# Fitting an antibody to a Campylobacter ArsR family regulator

How can one binding surface satisfy both greasy and charged side chains? The site on this target, an ArsR family transcriptional regulator from Campylobacter, mixes methionine and phenylalanine with lysine and glutamate across helices, loops and a strand. Nonpolar groups benefit from burial, while charges pay for losing water unless they find a partner.

All structures and outcomes here come from computation, not experiment.

Target sequence, possibly one domain of the protein: MIAETSINGYIASADKHEIQKTKIMKALFKYPNGASRHMLSEETGLPTATVSARVNSLVFLGRIKERGKDKCPITGVTVKWCFFNENHSMNESIIKSEKEPSDD

Starting antibody Fv: VH: EVQLVESGGGLVQPGGSLRLSCVASGFTFSDDYMNWVRQAPGKGLEWLSYINEAGTVKYYADSVKGRFTISRDNAKNSMYLQMNSLRAEDTAVYYCVREEWEFINGIPHLRFGSWGQGTLVTVSS VL: DIVMTQSPLSLPVTPGEPASISCRSSQSLLRNGYNYLDWYLQKPGQSPQLLIYLASNRASGVPDRFSGSGSGTDFTLKISRVEAEDVGVYYCMQTSNGATFGQGTRLEIK

Computed backbone of the complex, before any changes:
Amino acid sequence: MIAETSINGYIASADKHEIQKTKIMKALFKYPNGASRHMLSEETGLPTATVSARVNSLVFLGRIKERGKDKCPITGVTVKWCFFNENHSMNESIIKSEKEPSDD
Amino acid sequence: EVQLVESGGGLVQPGGSLRLSCVASGFTFSDDYMNWVRQAPGKGLEWLSYINEAGTVKYYADSVKGRFTISRDNAKNSMYLQMNSLRAEDTAVYYCVREEWEFINGIPHLRFGSWGQGTLVTVSS
Amino acid sequence: DIVMTQSPLSLPVTPGEPASISCRSSQSLLRNGYNYLDWYLQKPGQSPQLLIYLASNRASGVPDRFSGSGSGTDFTLKISRVEAEDVGVYYCMQTSNGATFGQGTRLEIK
């Protein structure tokens, strides 16, 4: 059923942070070899502070893995890089997730 | 109902320019990546370009890089393809294509779920 | 650059008989535990429509006579009983890195 209603119809009942996390996860898909927070900020149009807060939440939930450091092509600064956590089974167990960090 | 309507196709001489438009309705246009795909007469589909939600990130196939520019105006629910230095091999039907997304196990998966009817560009002397 | 190769390019079938279309990629499409291979059908005079996504999942409204299989670099679309409305050109498309279509397979009723 979700495919017919699109992800946007599904989001209609979600809070602002869930919409932002969704944007970030879609953006990360475009980078098979990972992305910096600034790359994700540019891709989503979200401010870097917002992206950092949402990525921290997604790392806490185990949906994003931070791995290695490399030079960000946007800023030239060496930073941690974000990847999908491909071994994450959290989606089947997200309803069992107890909490996520406050970031507001 | 999702609708994508392309326009701006026509006959143009080699070296000429055209600007294609796509007007979207039935979804929140500003939430979605958009694509251009073309199909030469009697040939297969060729992906050309995508643009992110905000219009700040753009990517092009090598066949059109440097000649074509994708853009969008979210206030008008519209996407554009500026085509310069046109060649005979650019003759094709040009499709506006919406990226649709589904999350499976927390991983987003895109698909080309909504296509316009296409607009014909003919590059001929 | 990922190259997608379909076989056969032309597929005449008798109504009621099965059909099989192969798609091969120059690189593995397995990423994040998923095979990023979709199948599209373009019926005569129409825009392409999604049939199968992630190698084996039918899109909404697609009859169960359509099935997809395969992994890595080799993928197959099967139609268990071809019907007249199945006529058109079938494309595979990878989405593991960018988007690339195969050349298409023209299915015709003979």

Numbering is sequential along each chain and follows no antibody scheme. Binder residues are marked VH or VL, and unmarked residues belong to the target. Each candidate is made from the baseline, the best design so far, and compared with it.

## 1. VH positions 31 and 50

Problem: What follows from VH p.Asp31Ser/p.Tyr50Phe, in CDR-H1 and CDR-H2?

Solution: The pair is predicted to be very harmful and is discarded. In the baseline, the VH Asp31 backbone hydrogen-bonds to Lys26, and VH Tyr50 lies against Lys30. The mutations remove a negative charge and a hydroxyl near these lysines. Either loss might matter, but no reliable complex emerges to distinguish them.

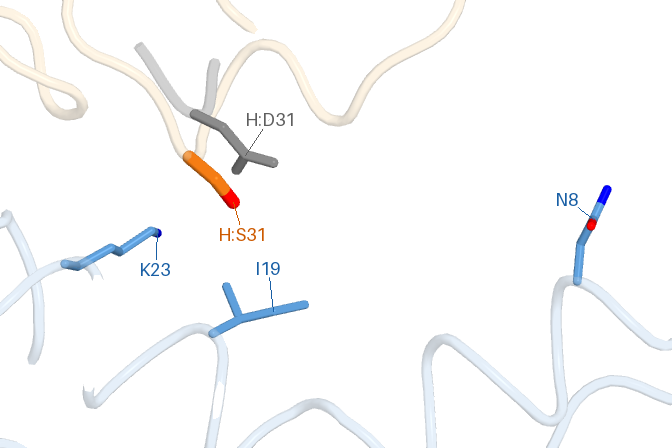
VH p.Asp31Ser near Asn8, Ile19 and Lys23, with the old side chain gray, the new one orange and target residues blue. Only one of the repeated predictions is pictured each time, with dashes for its possible hydrogen bonds; the discussion ignores those that don't recur across predictions.

## 2. VH positions 103, 105 and 108

Problem: How does CDR-H3 respond to VH p.Phe103Met/p.Asn105Arg/p.Pro108Trp?

Solution: This candidate scores far below the baseline, which stays. VH Phe103 originally covers Ile7, Thr22, Met25 and Lys26, VH Pro108 meets Met25 and Phe84, and VH Asn105 grazes Asn91 and Glu92. The new binding mode is uncertain. Losing a flat ring and a rigid proline together may spoil the loop's fit.

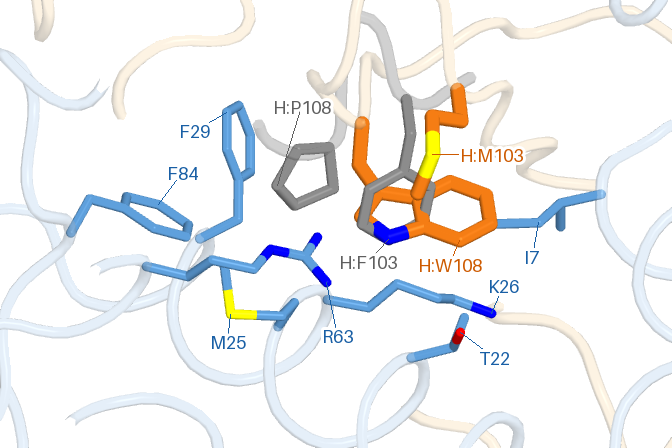
Overlay of VH p.Phe103Met/p.Pro108Trp near Met25, Lys26 and Phe84.

## 3. VL position 96

Problem: What does removing a CDR-L3 hydroxyl with VL p.Ser96Ala do?

Solution: The mutation ranks lower and is dropped. Serine and alanine both just brush Pro32. The binder shifts on the target, but the local contacts do not explain the loss.

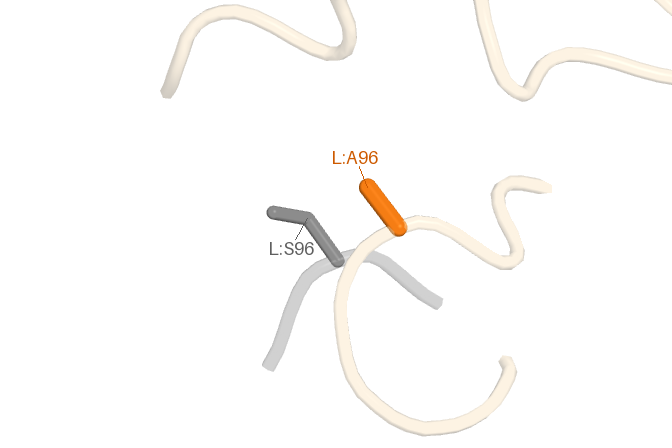
VL p.Ser96Ala, with no target residue close enough to be drawn.

## 4. VH position 53

Problem: What happens when VH p.Glu53Pro puts proline into CDR-H2?

Solution: The candidate underperforms badly in silico and is set aside. VH Glu53 forms a salt bridge with Lys26, which proline cannot make, and proline also constrains the backbone. Either change could be costly in this baseline, though the model finds no dependable placement to inspect.

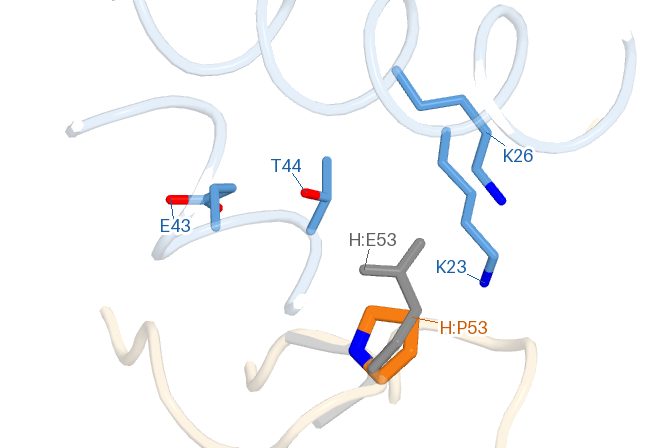
Overlay of VH p.Glu53Pro near Lys23, Lys26, Glu43 and Thr44.

## 5. VH positions 104 and 107, VL position 95

Problem: How does VH p.Ile104Ala/p.Ile107Arg fare with VL p.Thr95Ser, all in the third CDRs?

Solution: The combination is expected to reduce affinity sharply, so the baseline stands. VH Ile107 rests on Phe84, whereas VH Ile104 has no lasting target contact and VL Thr95 only skims Phe29. Putting a charge into that nonpolar contact is a plausible cause, but the complex is unresolved and no mutation is isolated.

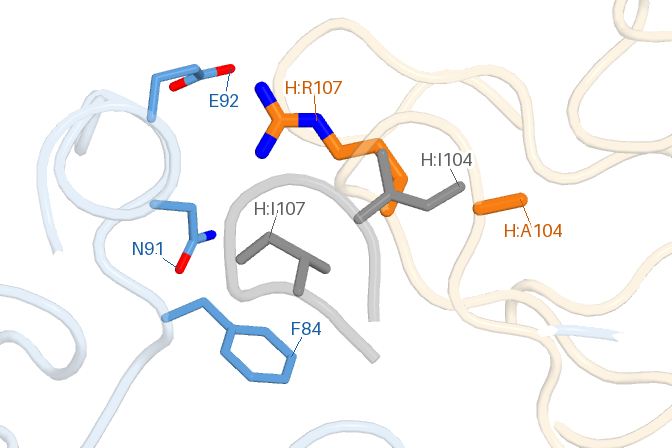
Overlay of VH p.Ile104Ala/p.Ile107Arg near Phe84, Asn91 and Glu92.

## 6. VH positions 54 and 109, VL position 95

Problem: What comes of VH p.Ala54Gln/p.His109Ser, in CDR-H2 and CDR-H3, with VL p.Thr95Ser?

Solution: The set is predicted to be harmless but brings no gain, and is not kept. VH Gln54 just reaches Thr44 and Gly45, where alanine made no steady contact. VH position 109 stays unengaged, and VL Ser95 skims Phe29 as threonine did. Such peripheral changes probably bury little new surface.

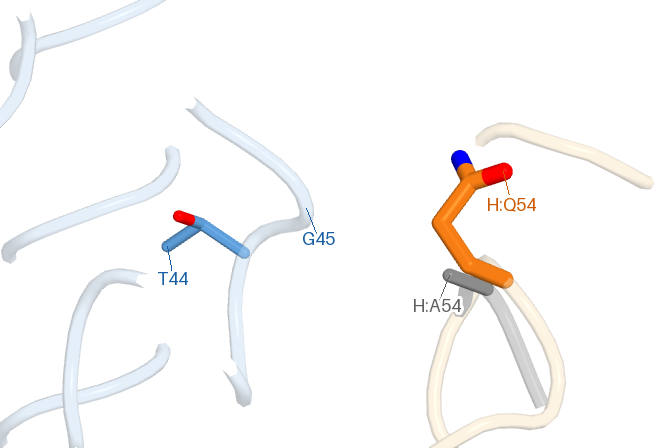
VH p.Ala54Gln beside Thr44 and Gly45.

## 7. VH position 109, VL positions 32 and 96

Problem: Where does VH p.His109Ser rank when joined by VL p.Asn32Trp/p.Ser96Ala, in CDR-L1 and CDR-L3?

Solution: It scores about level with the baseline, which is retained. VL Trp32 extends asparagine's contact with Phe84 to Phe29 and Glu86, and VH Tyr50 gains a hydrogen bond to Glu43. However, VL Arg31 loses both its packing and its backbone hydrogen bond at Phe29. The other mutated positions keep their minimal roles, so gains and losses may cancel.

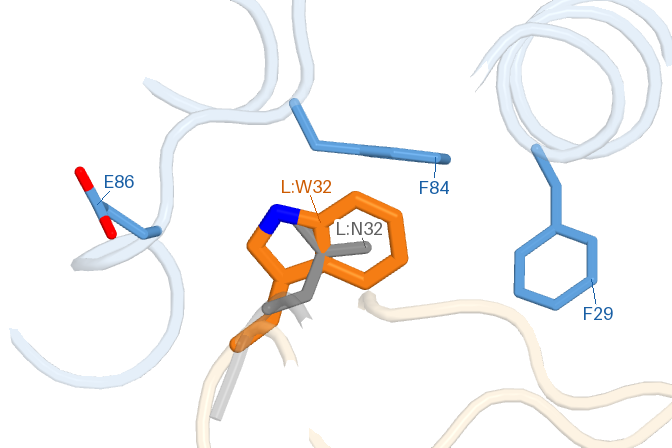
VL p.Asn32Trp with Phe29, Phe84 and Glu86.

## 8. VH positions 54 and 109, VL position 36

Problem: What if VH p.Ala54Gln/p.His109Ser accompanies VL p.Tyr36Arg in CDR-L1?

Solution: This candidate outperforms the baseline in silico and replaces it. VL Arg36 lies against Phe29 as tyrosine did, and arginine's flat, charged tip can suit an aromatic face. As the binder shifts, VH Tyr59 hydrogen-bonds to Tyr31, and VL Asn32 gains backbone and side-chain hydrogen bonds with Glu86.

The VH mutations again make little or no contact. Their presence in neutral candidate 6 points toward the arginine, although it is not tested alone.

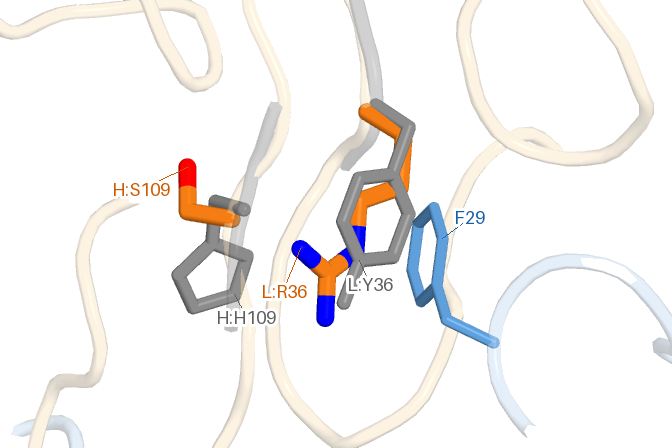
Overlay of VL p.Tyr36Arg and VH p.His109Ser, with Phe29.

## 9. VL positions 33 and 34

Problem: What is the effect of VL p.Gly33Thr/p.Tyr34Phe, further along CDR-L1?

Solution: The pair ranks lower and is not adopted. Neither original residue steadily touches the target. Both replacements make backbone hydrogen bonds with Glu86, and VL Phe34 also nestles against Phe29, Phe84 and Glu86. These added contacts do not explain the decline, though replacing flexible glycine might strain the loop.

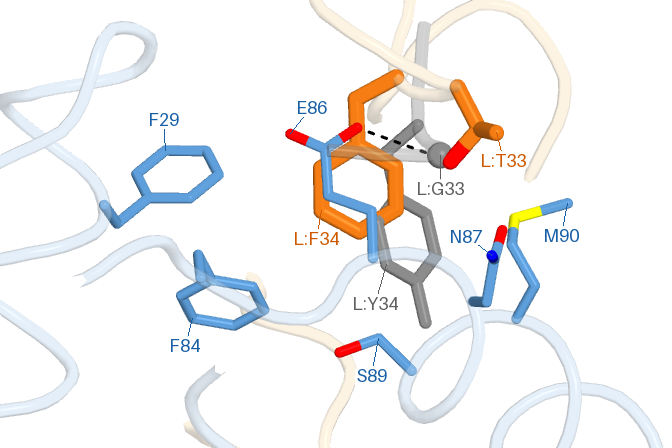
Overlay of VL p.Gly33Thr/p.Tyr34Phe near Phe29, Phe84 and Glu86.

## 10. VL position 32

Problem: How does VL p.Asn32Trp perform alone on the present baseline?

Solution: It is expected to enhance affinity and is carried forward. Asparagine touches Phe84 and hydrogen-bonds to Glu86. Tryptophan gives up those bonds and spreads across Met25, Leu28, Phe29 and Phe84. In the shifted complex, VH Phe103 regains Ile7, and VH Ile107 regains Phe84 as VH Pro108 leaves it.

Burying this hydrophobic patch probably outweighs the lost bonds. Unlike in candidate 7, VL Arg31 also keeps its hold on Phe29.

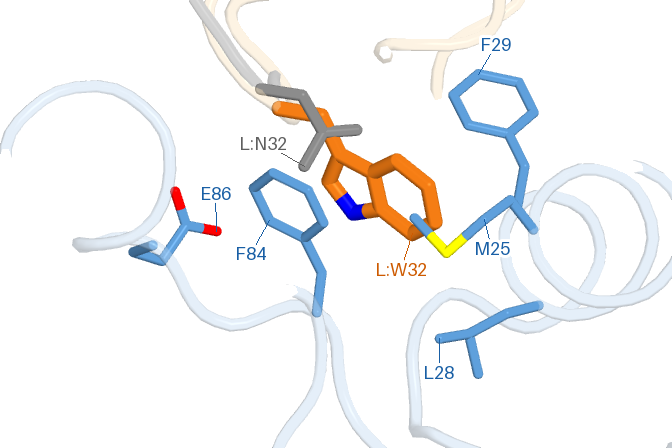
Overlay of VL p.Asn32Trp with Met25, Leu28, Phe29, Phe84 and Glu86.

## 11. VL positions 31, 95 and 96

Problem: What does VL p.Arg31Met/p.Thr95Met/p.Ser96Tyr do across CDR-L1 and CDR-L3?

Solution: The trio scores far below the baseline and is rejected. VL Met31 keeps arginine's contact with Pro32 but neither packs against Phe29 nor bonds to its backbone. VL Met95 loses a faint touch on Phe29, while VL Tyr96 settles onto Pro32. The binder moves, separating VH Phe103 from Ile7 and VL Trp32 from Met25. Extra coverage of Pro32 apparently cannot compensate.

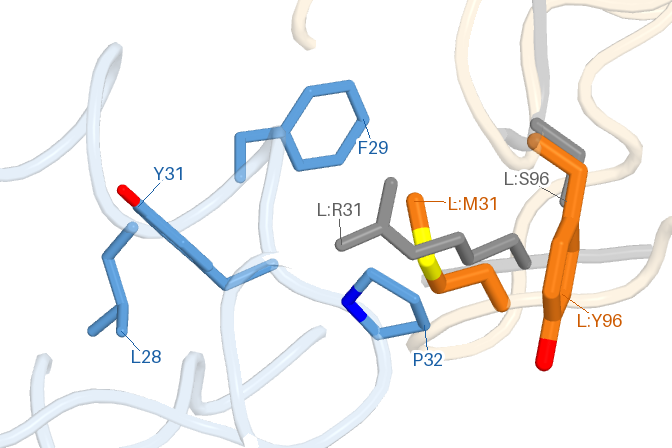
VL p.Arg31Met/p.Ser96Tyr near Leu28, Phe29, Tyr31 and Pro32.

## 12. VL position 31

Problem: What happens with the single polar exchange VL p.Arg31Gln?

Solution: It is predicted to be strongly harmful, so arginine stays. Glutamine merely grazes Pro32 and loses both interactions with Phe29. VH Ile107 also leaves Phe84, and VL Trp32 leaves Leu28. Arginine seems to combine the reach and hydrogen-bond donors that neither glutamine nor methionine offers in full.

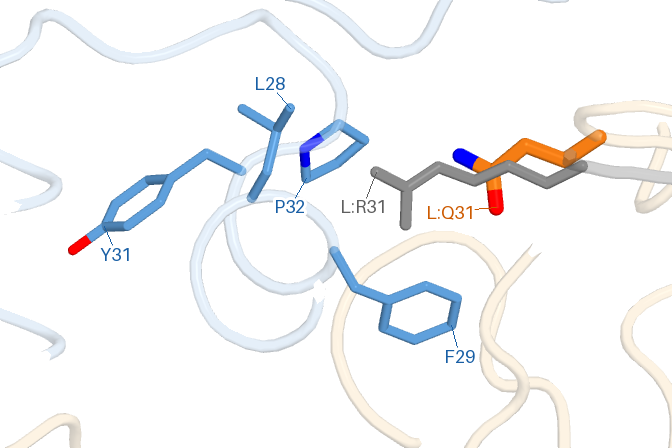
VL p.Arg31Gln near Leu28, Phe29, Tyr31 and Pro32.

## 13. VH positions 33, 101 and 110

Problem: What results from VH p.Tyr33Phe/p.Trp101Tyr/p.Leu110Pro, spanning CDR-H1 and CDR-H3?

Solution: The candidate ranks much lower and is abandoned. In the baseline, VH Tyr33 lies against Lys30 and Glu43 and hydrogen-bonds to the latter. VH Trp101 spans Lys26, Phe29 and Lys30, and VH Leu110 meets Phe29. No credible complex is found. The missing hydroxyl, smaller ring and constrained backbone could each contribute.

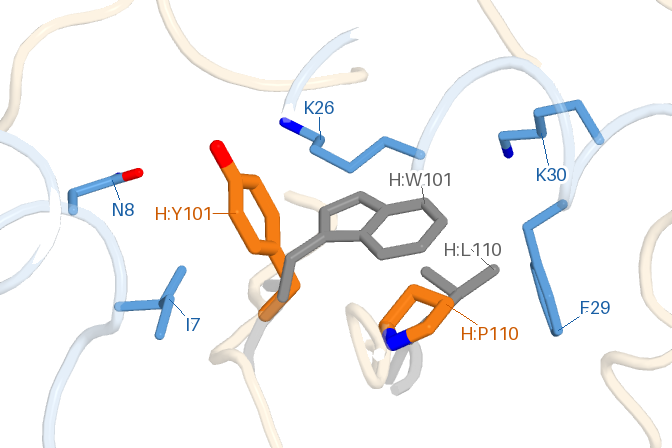
Overlay of VH p.Trp101Tyr/p.Leu110Pro near Lys26, Phe29 and Lys30.

## 14. VH position 33, VL positions 53 and 96

Problem: How do the charges of VH p.Tyr33Asp and VL p.Tyr53Arg/p.Ser96Asp affect the design?

Solution: A large drop in affinity is predicted, and none is kept. The framework residue VL Tyr53 only brushes Glu4, as VL Ser96 does Pro32. Aspartate at VH position 33 could attract Lys30, but it lacks tyrosine's ring and might repel Glu43. With the binder's placement uncertain, this remains an inference.

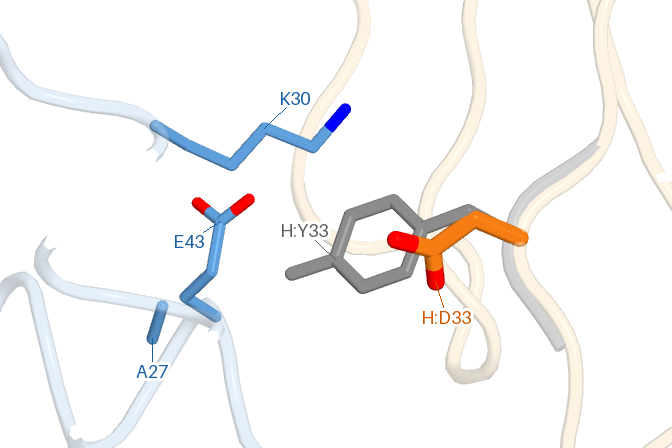
Overlay of VH p.Tyr33Asp near Ala27, Lys30 and Glu43.

## 15. VH positions 33 and 57

Problem: What about VH p.Tyr33Lys/p.Val57Leu, in CDR-H1 and CDR-H2?

Solution: This pair falls far below the baseline in silico and is left behind. Lysine could pair with Glu43 but would sit near the like-charged Lys30. Leucine changes the shape that VH Val57 presents to Glu42 and Glu43. The model cannot place the candidate reliably, so either may be responsible.

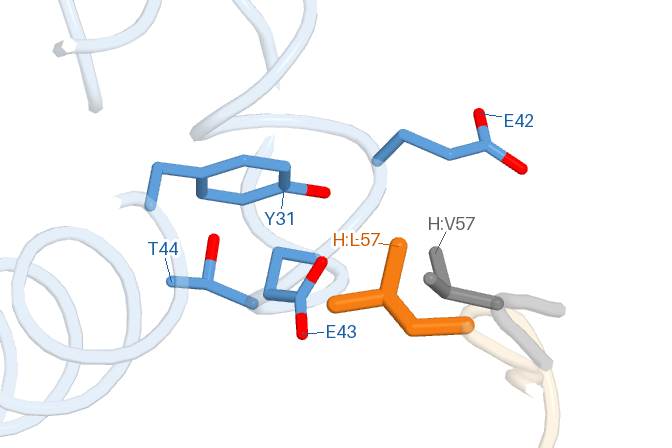
Overlay of VH p.Val57Leu near Tyr31, Glu42, Glu43 and Thr44.

## 16. VH positions 33 and 59, VL position 31

Problem: How does VH p.Tyr33Lys/p.Tyr59Phe combine with VL p.Arg31Ile?

Solution: The combination ranks far lower, leaving the baseline unchanged. No trustworthy complex appears. VH Tyr59, in CDR-H2, only grazes Tyr31 in this baseline, so the other mutations are likelier causes. They remove the tyrosine that bonds to Glu43 and the arginine that bonds to the Phe29 backbone.

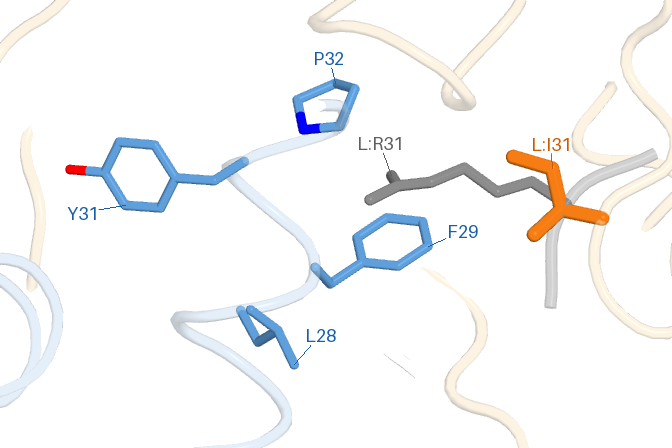
Overlay of VL p.Arg31Ile near Leu28, Phe29, Tyr31 and Pro32.

## 17. VH position 53, VL position 99

Problem: What does VH p.Glu53Pro do on this baseline, together with VL p.Ala99Ser in CDR-L3?

Solution: The pair is predicted to be helpful and becomes the baseline. Proline gives up glutamate's salt bridges to Lys23 and Lys26 and only brushes Glu43. Neither residue at VL position 99 steadily contacts the target. VH Pro108 gains Met25, while VH Phe103 loses Ile7.

These contacts do not explain the gain. Since the same proline scores far below its baseline in candidate 4, its effect probably depends on the mutations around it.

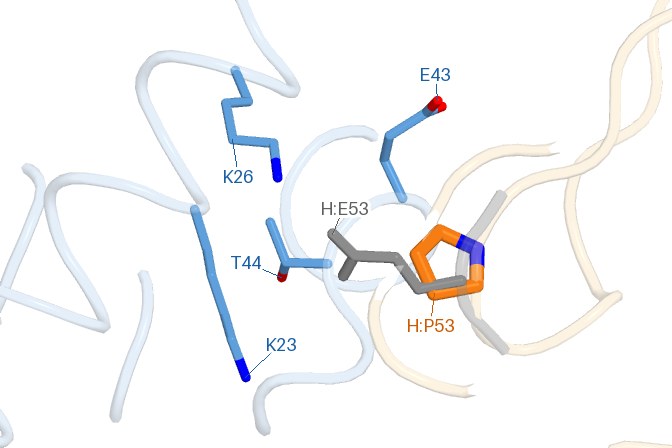
VH p.Glu53Pro near Lys23, Lys26, Glu43 and Thr44.

## The final design

Candidate 17 is the best overall. It ranks far above the start and has a confidently predicted interface. It carries VH p.Glu53Pro/p.Ala54Gln/p.His109Ser and VL p.Asn32Trp/p.Tyr36Arg/p.Ala99Ser.

Final sequence: VH: EVQLVESGGGLVQPGGSLRLSCVASGFTFSDDYMNWVRQAPGKGLEWLSYINPQGTVKYYADSVKGRFTISRDNAKNSMYLQMNSLRAEDTAVYYCVREEWEFINGIPSLRFGSWGQGTLVTVSS VL: DIVMTQSPLSLPVTPGEPASISCRSSQSLLRWGYNRLDWYLQKPGQSPQLLIYLASNRASGVPDRFSGSGSGTDFTLKISRVEAEDVGVYYCMQTSNGSTFGQGTRLEIK

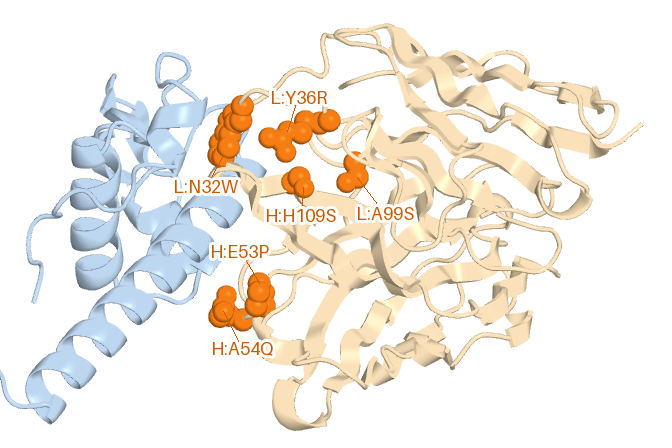
The final complex, with the target pale blue, the binder pale orange and side chains that differ from the start as orange spheres.

## What this target wants from a binder

The predictions favor broad coverage of Met25, Leu28, Phe29 and Phe84 by tryptophan at VL position 32. Beside it, they favor the long, hydrogen-bonding VL Arg31, which reaches the Phe29 backbone, and VL Arg36 against the same residue. CDR-H3 completes the nonpolar contact with aromatic VH Trp101 and Phe103 and aliphatic VH Ile107, Pro108 and Leu110, though these are not tested singly.

On the charged side, the favored design sets VH Tyr33 against Lys30 and Glu43, with its hydroxyl bonding to the glutamate. VH Tyr50 and Val57 add packing, and VH Glu99 forms a salt bridge with Lys30. Neutral polar VH Asn52, Gln54 and Thr56 bond to the backbone from Glu42 to Thr44, while the VH Gly106 backbone bonds to Arg63.

The predictions argue against replacing VL Arg31, and against the tested combinations that alter VH Tyr33 or the packing residues of CDR-H3. They also caution against assuming that more contacts mean a better design, or that a mutation behaves alike on every baseline.